Our target was the sorbose-specific phosphotransferase enzyme IIB component from bacteria, and our starting design was a minibinder of 68 residues.

The target sequence: MGVVNLARVDERLIHGQVMLTLSKRNGVNSIFVVDDVVAKDKFMKDLYKSAGSRTGQKTIVMTEEKCKYYWDEFEFKEYSCILITKSVKGIYNLVTHGVPMKDLNIGGIAKKSDDDVLVTKSVYLNKEDAKLLKELNEEHGVENIYFQATPSSPLSSLQDVLKQFDL

The starting design: MSEEEENRALFKGFASKLSDKELEEMLKSVKKIMKDSDLADSEFYRTLKEVVIEEIEERKRRGGGGEA

The predicted pose of the binder on its target:
Amino acid sequence: MGVVNLARVDERLIHGQVMLTLSKRNGVNSIFVVDDVVAKDKFMKDLYKSAGSRTGQKTIVMTEEKCKYYWDEFEFKEYSCILITKSVKGIYNLVTHGVPMKDLNIGGIAKKSDDDVLVTKSVYLNKEDAKLLKELNEEHGVENIYFQATPSSPLSSLQDVLKQFDL
Amino acid sequence: MSEEEENRALFKGFASKLSDKELEEMLKSVKKIMKDSDLADSEFYRTLKEVVIEEIEERKRRGGGGEA
């Protein structure tokens, strides 16, 4: 049975130096990129596989639906993966489907509206996403949710971030 | 190296391995994704598009004397 070693939200999906560092986490043997747009385009899929291979890790690029199927039928085989989506909603859909995740890093979300809040360096969040993260933490077993753009960047806890949204 | 420099290096390395036909197909694909997904302002996709265009233009300059 496989495991999601670390789930990460990053709008860029793969960021070279960050992925090099994260791929060295104990037991990691793969990178799962879960994004419908990227997975359905031959060139984007190959680009992200190429980017991931520079870390020395096997990179699998999937649609959300294929990722759910891969869990349901094979439980991710023997992979201990870093699983990356572009959005909080992407993680939410996988977890609520039944993909177990314990550790979630919110790494890169750009500002999209005036209502977005800068919750740590380079990470913006809106109230809708904050509500999803609260639910993941309280109801879906995502025990550790933290906001950190890179391993060397300032870290914000979920509790501090939820307070900013009156949650 | 800056994130932009890292991305350009990755994109250039990838694009340089494609055939002329594949480059033209890739450019069409990037433009379609940017339009369909409202990513015109994405620095990632703008940089990718620029690198693909640059590679196409560079090959035209090199092939201008030898393309027949």

The structures and binding effects here, however plausible, were all computed rather than measured.

The binder touched the target with three helices. On the first, E3 formed a salt bridge with the target's R12 and E6 a hydrogen bond with its Q17, while L10, F11 and F14 gathered around the target's L47. Binder L18, in a loop, joined E25 and M26 of the second helix against the target's F43. Further along, S29 and I33 both met the target's D41. From the third helix, F44 rested on the target's Y48, and Y45 and L48 on its M44.

Each variant was built on the best design so far, which I'll call the working design.

## Variant 1: F14I and F44H

The binder with F14I and F44H was predicted to be a much weaker hit than the starting design. Binder F14 had covered the target's D46 and L47, and F44 its Y48. Afterwards, the binder could not be placed reliably. Trading two phenyl rings for a branched chain and a smaller, polar ring may have removed too much hydrophobic surface.

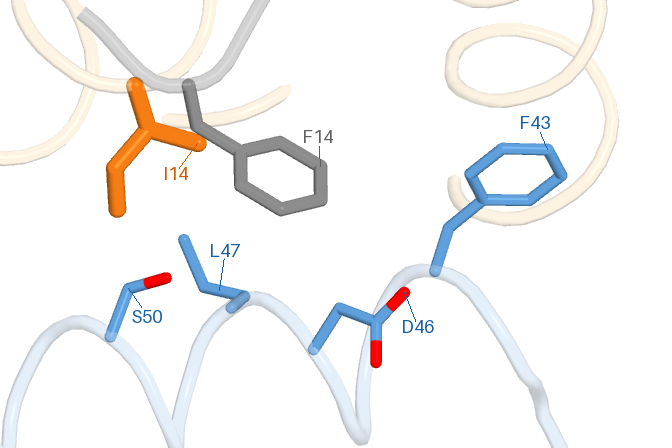
F14I beside the target's F43, D46, L47 and S50, with the old side chain in gray, the new one in orange and target residues in blue. Only one of the repeated predictions is pictured each time, with dashes for its possible hydrogen bonds; some don't hold up in repeat predictions, and the text doesn't count them.

## Variant 2: E22M and E25F

Now, when it came to E22M and E25F, predicted binding got much worse. On the second helix, E22 had grazed the target's K42 and F43, and E25 had leaned on F43. Hydrophobic side chains might seem natural beside that ring, but no dependable binding position emerged, so there were no new contacts to explain the loss.

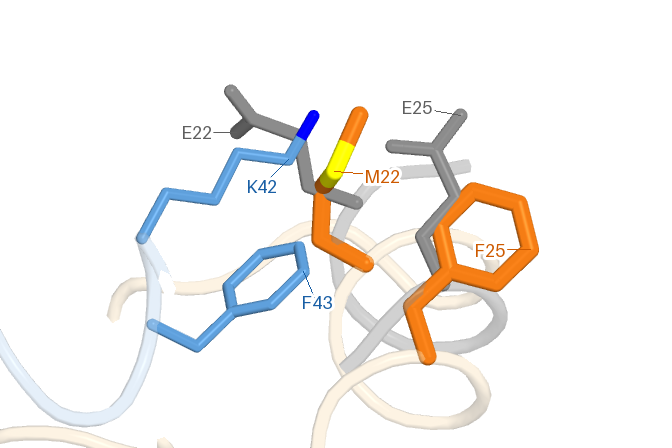
E22M and E25F near the target's K42 and F43.

## Variant 3: I33Q and Y45F

With I33Q and Y45F engineered in, the target was expected to find the binder a far looser partner. Binder I33 had touched the target's V37 and D41, and Y45 its M44. The new arrangement was too uncertain to read. Putting a polar amide beside valine could have hurt, as could removing the tyrosine hydroxyl.

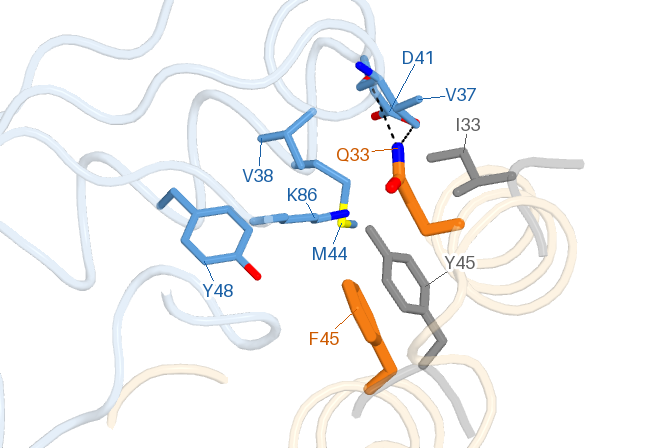
I33Q and Y45F among the target's V37, V38, D41, M44, Y48 and K86.

## Variant 4: I33V and F44K

The binder carrying I33V and F44K came out as a weaker predicted hit. Valine kept the isoleucine's contacts and added the target's M44. Lysine replaced the ring contact on the target's Y48 with hydrogen bonds to Y48 and the backbone of R12. Those bonds perhaps failed to repay the cost of taking a charge out of water, though valine may have shared the blame.

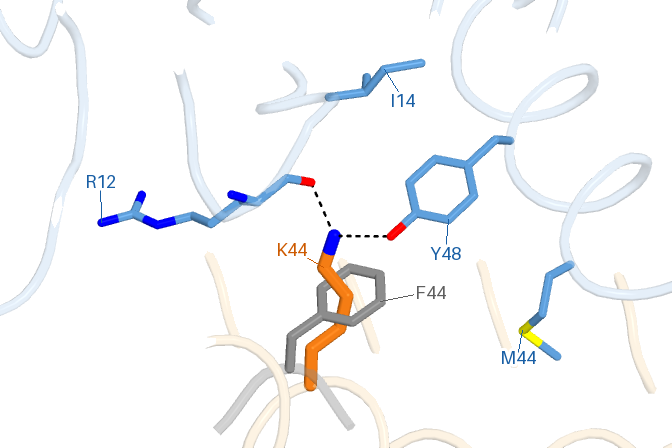
F44K with the target's R12, I14, M44 and Y48.

## Variant 5: E22I

With E22I alone, computed binding got much worse, and the model no longer settled on a trustworthy complex. Binder E22 had only skimmed the target's K42 and F43, so its contacts hardly explained this. Its negative charge may have suited the nearby lysine, or glutamate may have supported the second helix better than a branched residue.

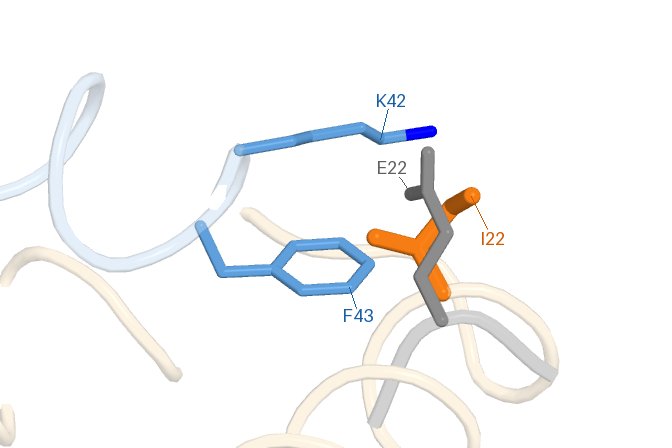
E22I next to the target's K42 and F43.

## Variant 6: F14W and S29L

Given F14W and S29L, the binder became a far looser partner in the prediction, with no reliable placement. Tryptophan may have been too bulky for the site F14 occupied over the target's D46 and L47. Leucine, meanwhile, could not replace the hydrogen bond from binder S29 to the target's D41. The starting design still stood.

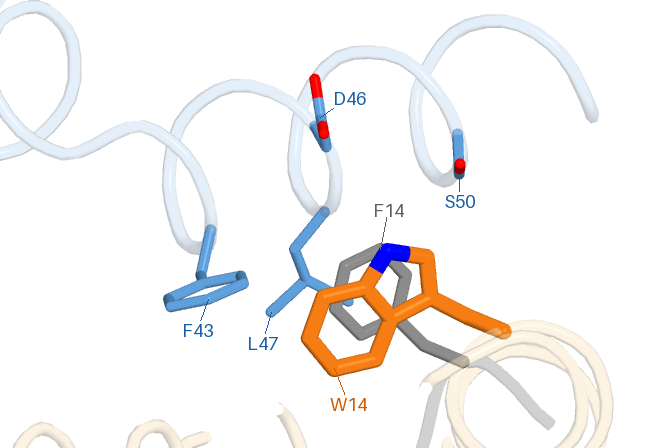
F14W against the target's F43, D46, L47 and S50.

## Variant 7: E6Q and L10F

The binder with E6Q and L10F was a stronger predicted hit. Both changes lay on the first helix. Position 6 gave up its hydrogen bond to the target's Q17 and now only brushed G16 and Q17. At position 10, phenylalanine kept leucine's hold on the target's L47 and A51 and extended it to S50 and R54. That wider coverage was the likelier benefit, although neither change was tried alone. This became the working design.

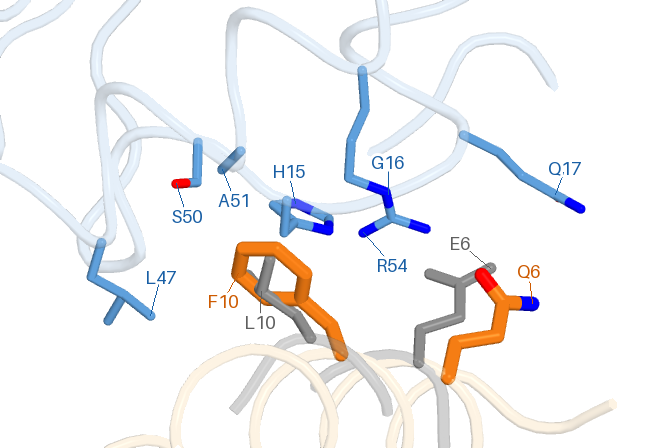
L10F and E6Q with the target's H15, G16, Q17, L47, S50, A51 and R54.

## Variant 8: E3R

As for E3R, modelled binding got worse. In the working design, binder E3 made a hydrogen bond to the target's H15, whereas arginine found no lasting partner. With the target's positive R12 also nearby, this end of the first helix probably favored an acid.

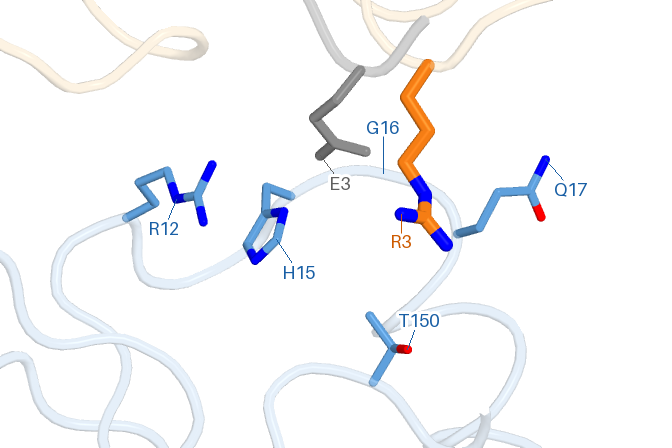
E3R near the target's R12, H15, G16 and Q17.

## Variant 9: F14L and E25R

Once F14L and E25R were introduced, the target was predicted to find the binder a far looser partner, and its position became uncertain. Leucine offered less surface than F14 to the target's D46 and L47, while arginine reversed the charge beside the target's F43. Either could have been responsible.

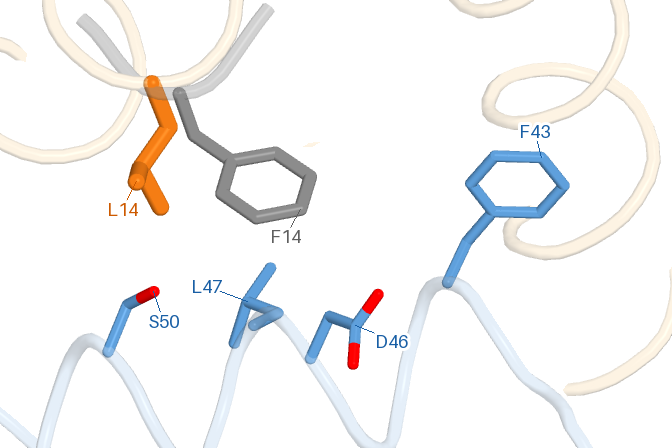
F14L alongside the target's F43, D46, L47 and S50.

## Variant 10: E4K and E25Q

The binder with E4K and E25Q was predicted to be a comparable hit to the working design. Position 4 had no persistent contact with the target either way, and Q25 lay against the target's F43 just as E25 had. That contact apparently did not need a charge. Neither change was carried forward.

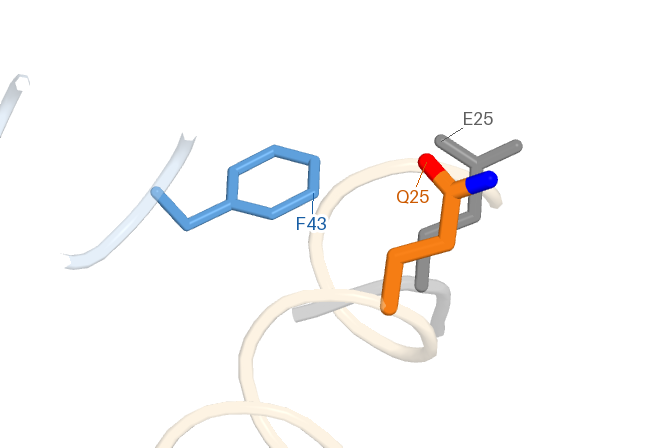
E25Q beside the target's F43.

## Variant 11: S29Q

When it came to S29Q, predicted binding got much worse. The serine on the second helix had made a hydrogen bond to the target's D41. Glutamine still touched D41, but the bond was gone. Being polar was evidently not enough, and the spacing seemed to call for a short donor.

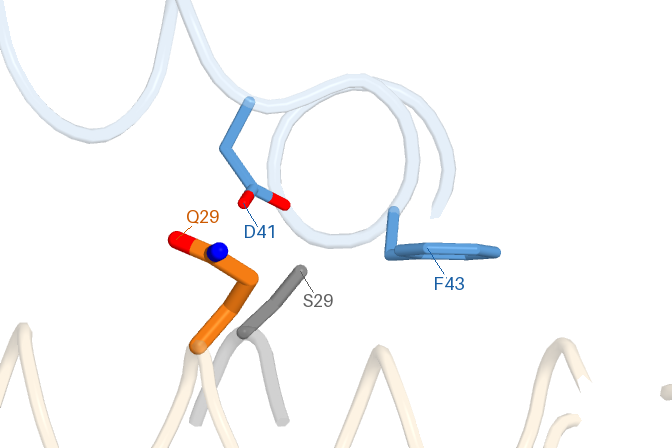
S29Q with the target's D41 and F43.

## Variant 12: L48V

With L48V built in, the target was expected to find the binder a looser partner. Leucine on the third helix had pressed against the target's M44, while valine scarcely reached M44 or L47. Binder F44 also lost a contact with the target's R12. The shorter side chain probably left this hydrophobic junction underfilled.

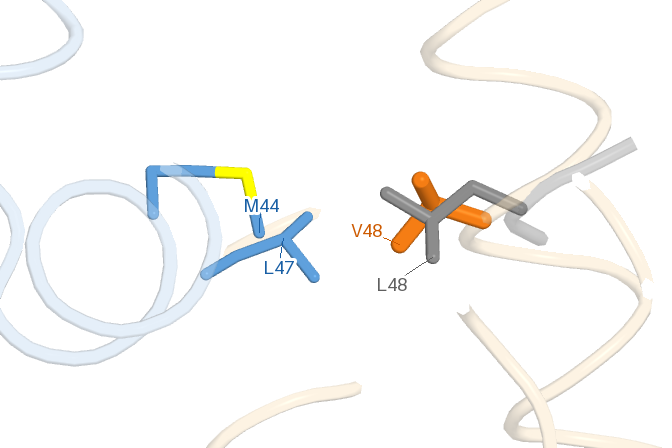
L48V facing the target's M44 and L47.

## Variant 13: M26F

The binder with M26F was a stronger hit by prediction. Methionine had touched the target's F43, and phenylalanine spanned both F43 and L47. Binder S29 gained a contact with the target's M44, while F11 lost L47 and L48 lost M44. A broad, rigid ring bridging two hydrophobic residues seemingly outweighed those losses, and M26F joined the working design.

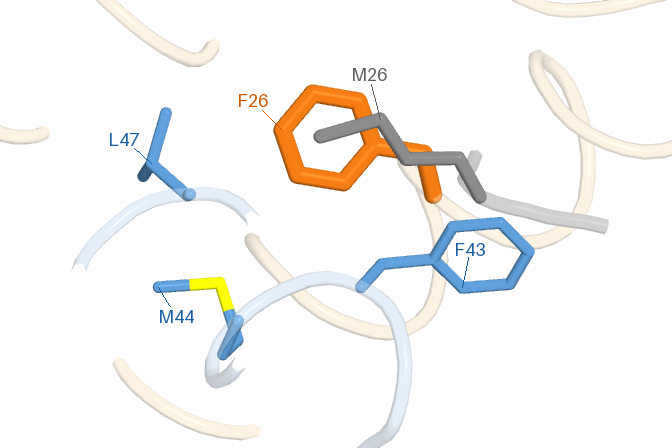
M26F among the target's F43, M44 and L47.

## Variant 14: N7D and Y45H

For N7D with Y45H, computed binding got much worse. Binder N7 had hardly met the target's G16, and D7 formed a salt bridge with its R54. Another bridge appeared between binder E22 and the target's K42.

But Y45 had by now been lying against the target's R12, with hydrogen bonds to its Y48 and the backbone of E11. Histidine kept only the bond to Y48, and binder D38 lost its backbone bond to the target's K112. I would suspect the shorter ring, though the changes were not separated.

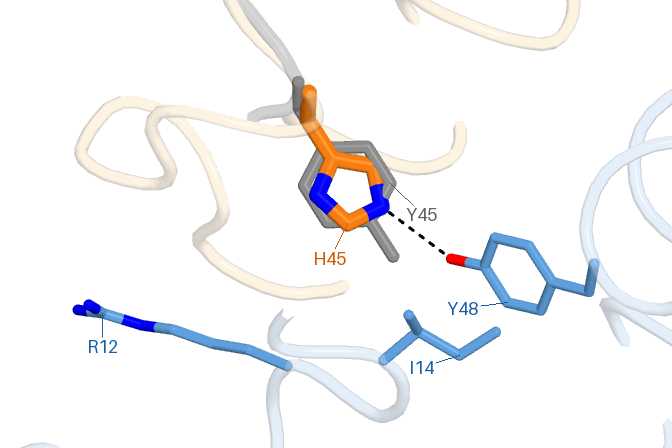
Y45H with the target's R12, I14 and Y48, the old binder laid onto the new pose.

## Variant 15: E22I and S42R

E22I together with S42R made the binder a far looser predicted partner. Isoleucine touched the target's F43, as E22 now did, and the loop's R42 lost serine's faint contact with the target's R12. Neighboring contacts shifted too, with binder F26 trading the target's L47 for M44 and I33 leaving its V37. The earlier result for E22I alone made it a suspect, although arginine near arginine could also have hurt.

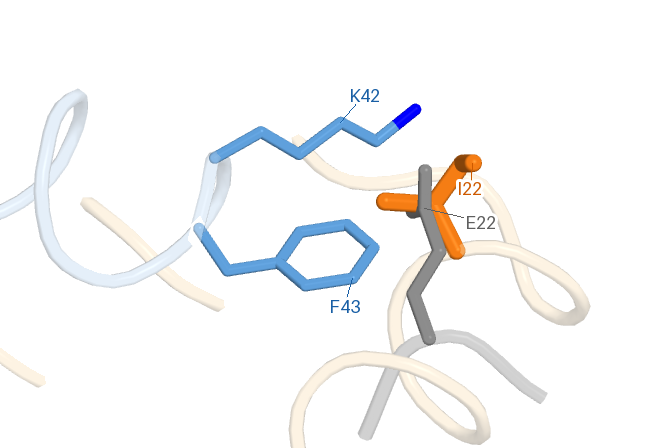
E22I by the target's K42 and F43.

## Variant 16: F14Y and F26M

The binder with F14Y and F26M was a much weaker predicted hit. Tyrosine added a hydrogen bond to the target's D46 but lost the contact F14 now had with its S50. Methionine kept the target's F43 and let go of L47. Further away, binder S37 and D38 lost bonds to the target's K86 and K112. Because F26M undid an earlier gain, we could not blame tyrosine alone, but its new bond did not rescue the pair.

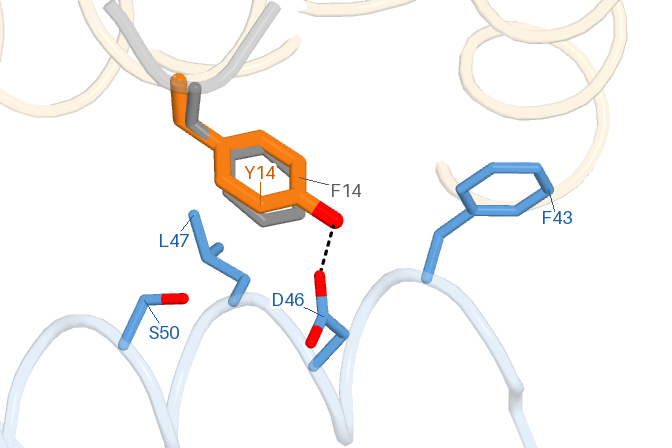
F14Y over the target's F43, D46, L47 and S50.

## Variant 17: E25Q and I33Y

Turning to E25Q and I33Y, predicted binding got better. Q25 preserved the contact with the target's F43. Tyrosine kept isoleucine's contacts with the target's V37 and M44, added V38, and made a hydrogen bond to D35. Binder S29 lost the target's M44, and S37 still touched K86 but without its hydrogen bond.

Since E25Q had been part of a neutral pair earlier, tyrosine was the likelier contributor, offering a ring to hydrophobic neighbors and a hydroxyl to the acid beyond. Both changes entered the working design.

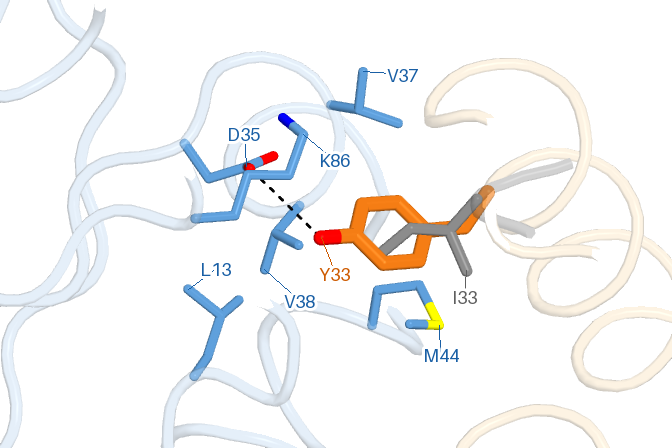
I33Y with the target's L13, D35, V37, V38, M44 and K86.

## Variant 18: F44M

With F44M engineered in, the target was predicted to find the binder a looser partner. The phenylalanine on the third helix had covered the target's R12 and H15, and methionine kept only R12. Binder Y45 moved its hydrogen bond from the backbone of the target's E11 to that of R12, while Y33 lost its bond to D35 and L39 left E11. The flat ring may have steadied this whole region.

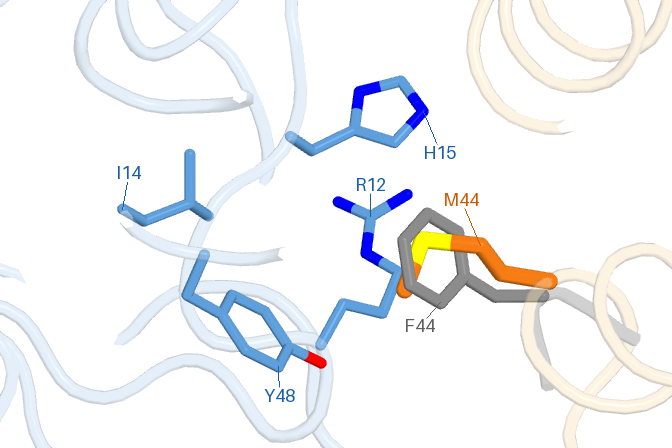
F44M amid the target's R12, I14, H15 and Y48.

## Variant 19: F10R and L18F

The binder with F10R and L18F was a much weaker hit in the prediction. Arginine abandoned the target's L47, S50 and A51 and put its positive charge close to the target's R54. In the loop, F18 reached the target's F43, which L18 no longer touched consistently, but binder F26 lost L47. Lost hydrophobic cover and charge repulsion probably outweighed the new contact.

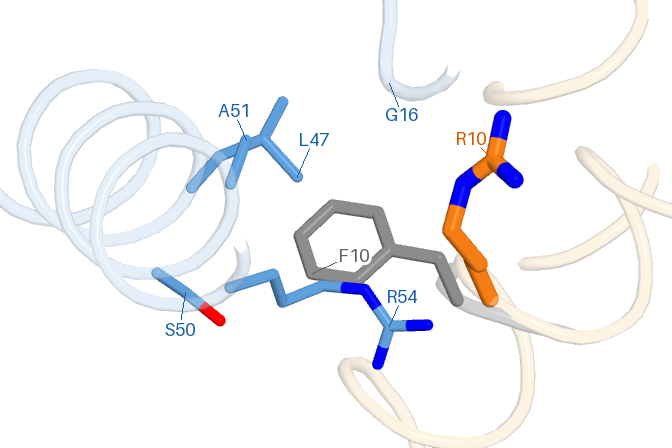
F10R near the target's G16, L47, S50, A51 and R54.

## The final design and the target's preferences

The best design was variant 17, carrying E6Q, L10F, E25Q, M26F and I33Y. It was predicted to bind far better than the start, with a confidently modelled interface.

Its sequence: MSEEEQNRAFFKGFASKLSDKELEQFLKSVKKYMKDSDLADSEFYRTLKEVVIEEIEERKRRGGGGEA

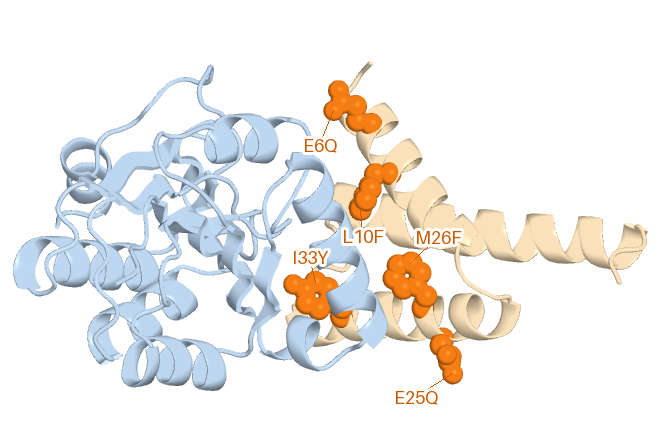
The whole final complex, with the target in pale blue, the binder in pale orange and side chains that differ from the start as orange spheres.

So what did this target want? The predictions favored broad aromatic cover over its F43, L47 and A51, supplied by binder F10, F14 and F26. Every replacement of F14 fared badly, though always alongside another change. They also favored tyrosine at binder position 33, reaching across the target's V37 and V38 to D35. On the third helix, they favored F44 against the target's R12 and H15, Y45 bonded to its E11 backbone and Y48, and leucine over valine at 48.

Among the binder's polar positions, the predictions favored an acid at 3 for the target's R12 and H15, a short serine at 29 for its D41, and glutamate kept at 22, with either glutamate or glutamine at 25. They argued against placing positive charges beside the target's arginines, shrinking the hydrophobic side chains that carried the interface, and giving up a well-seated ring for an extra hydrogen bond or salt bridge.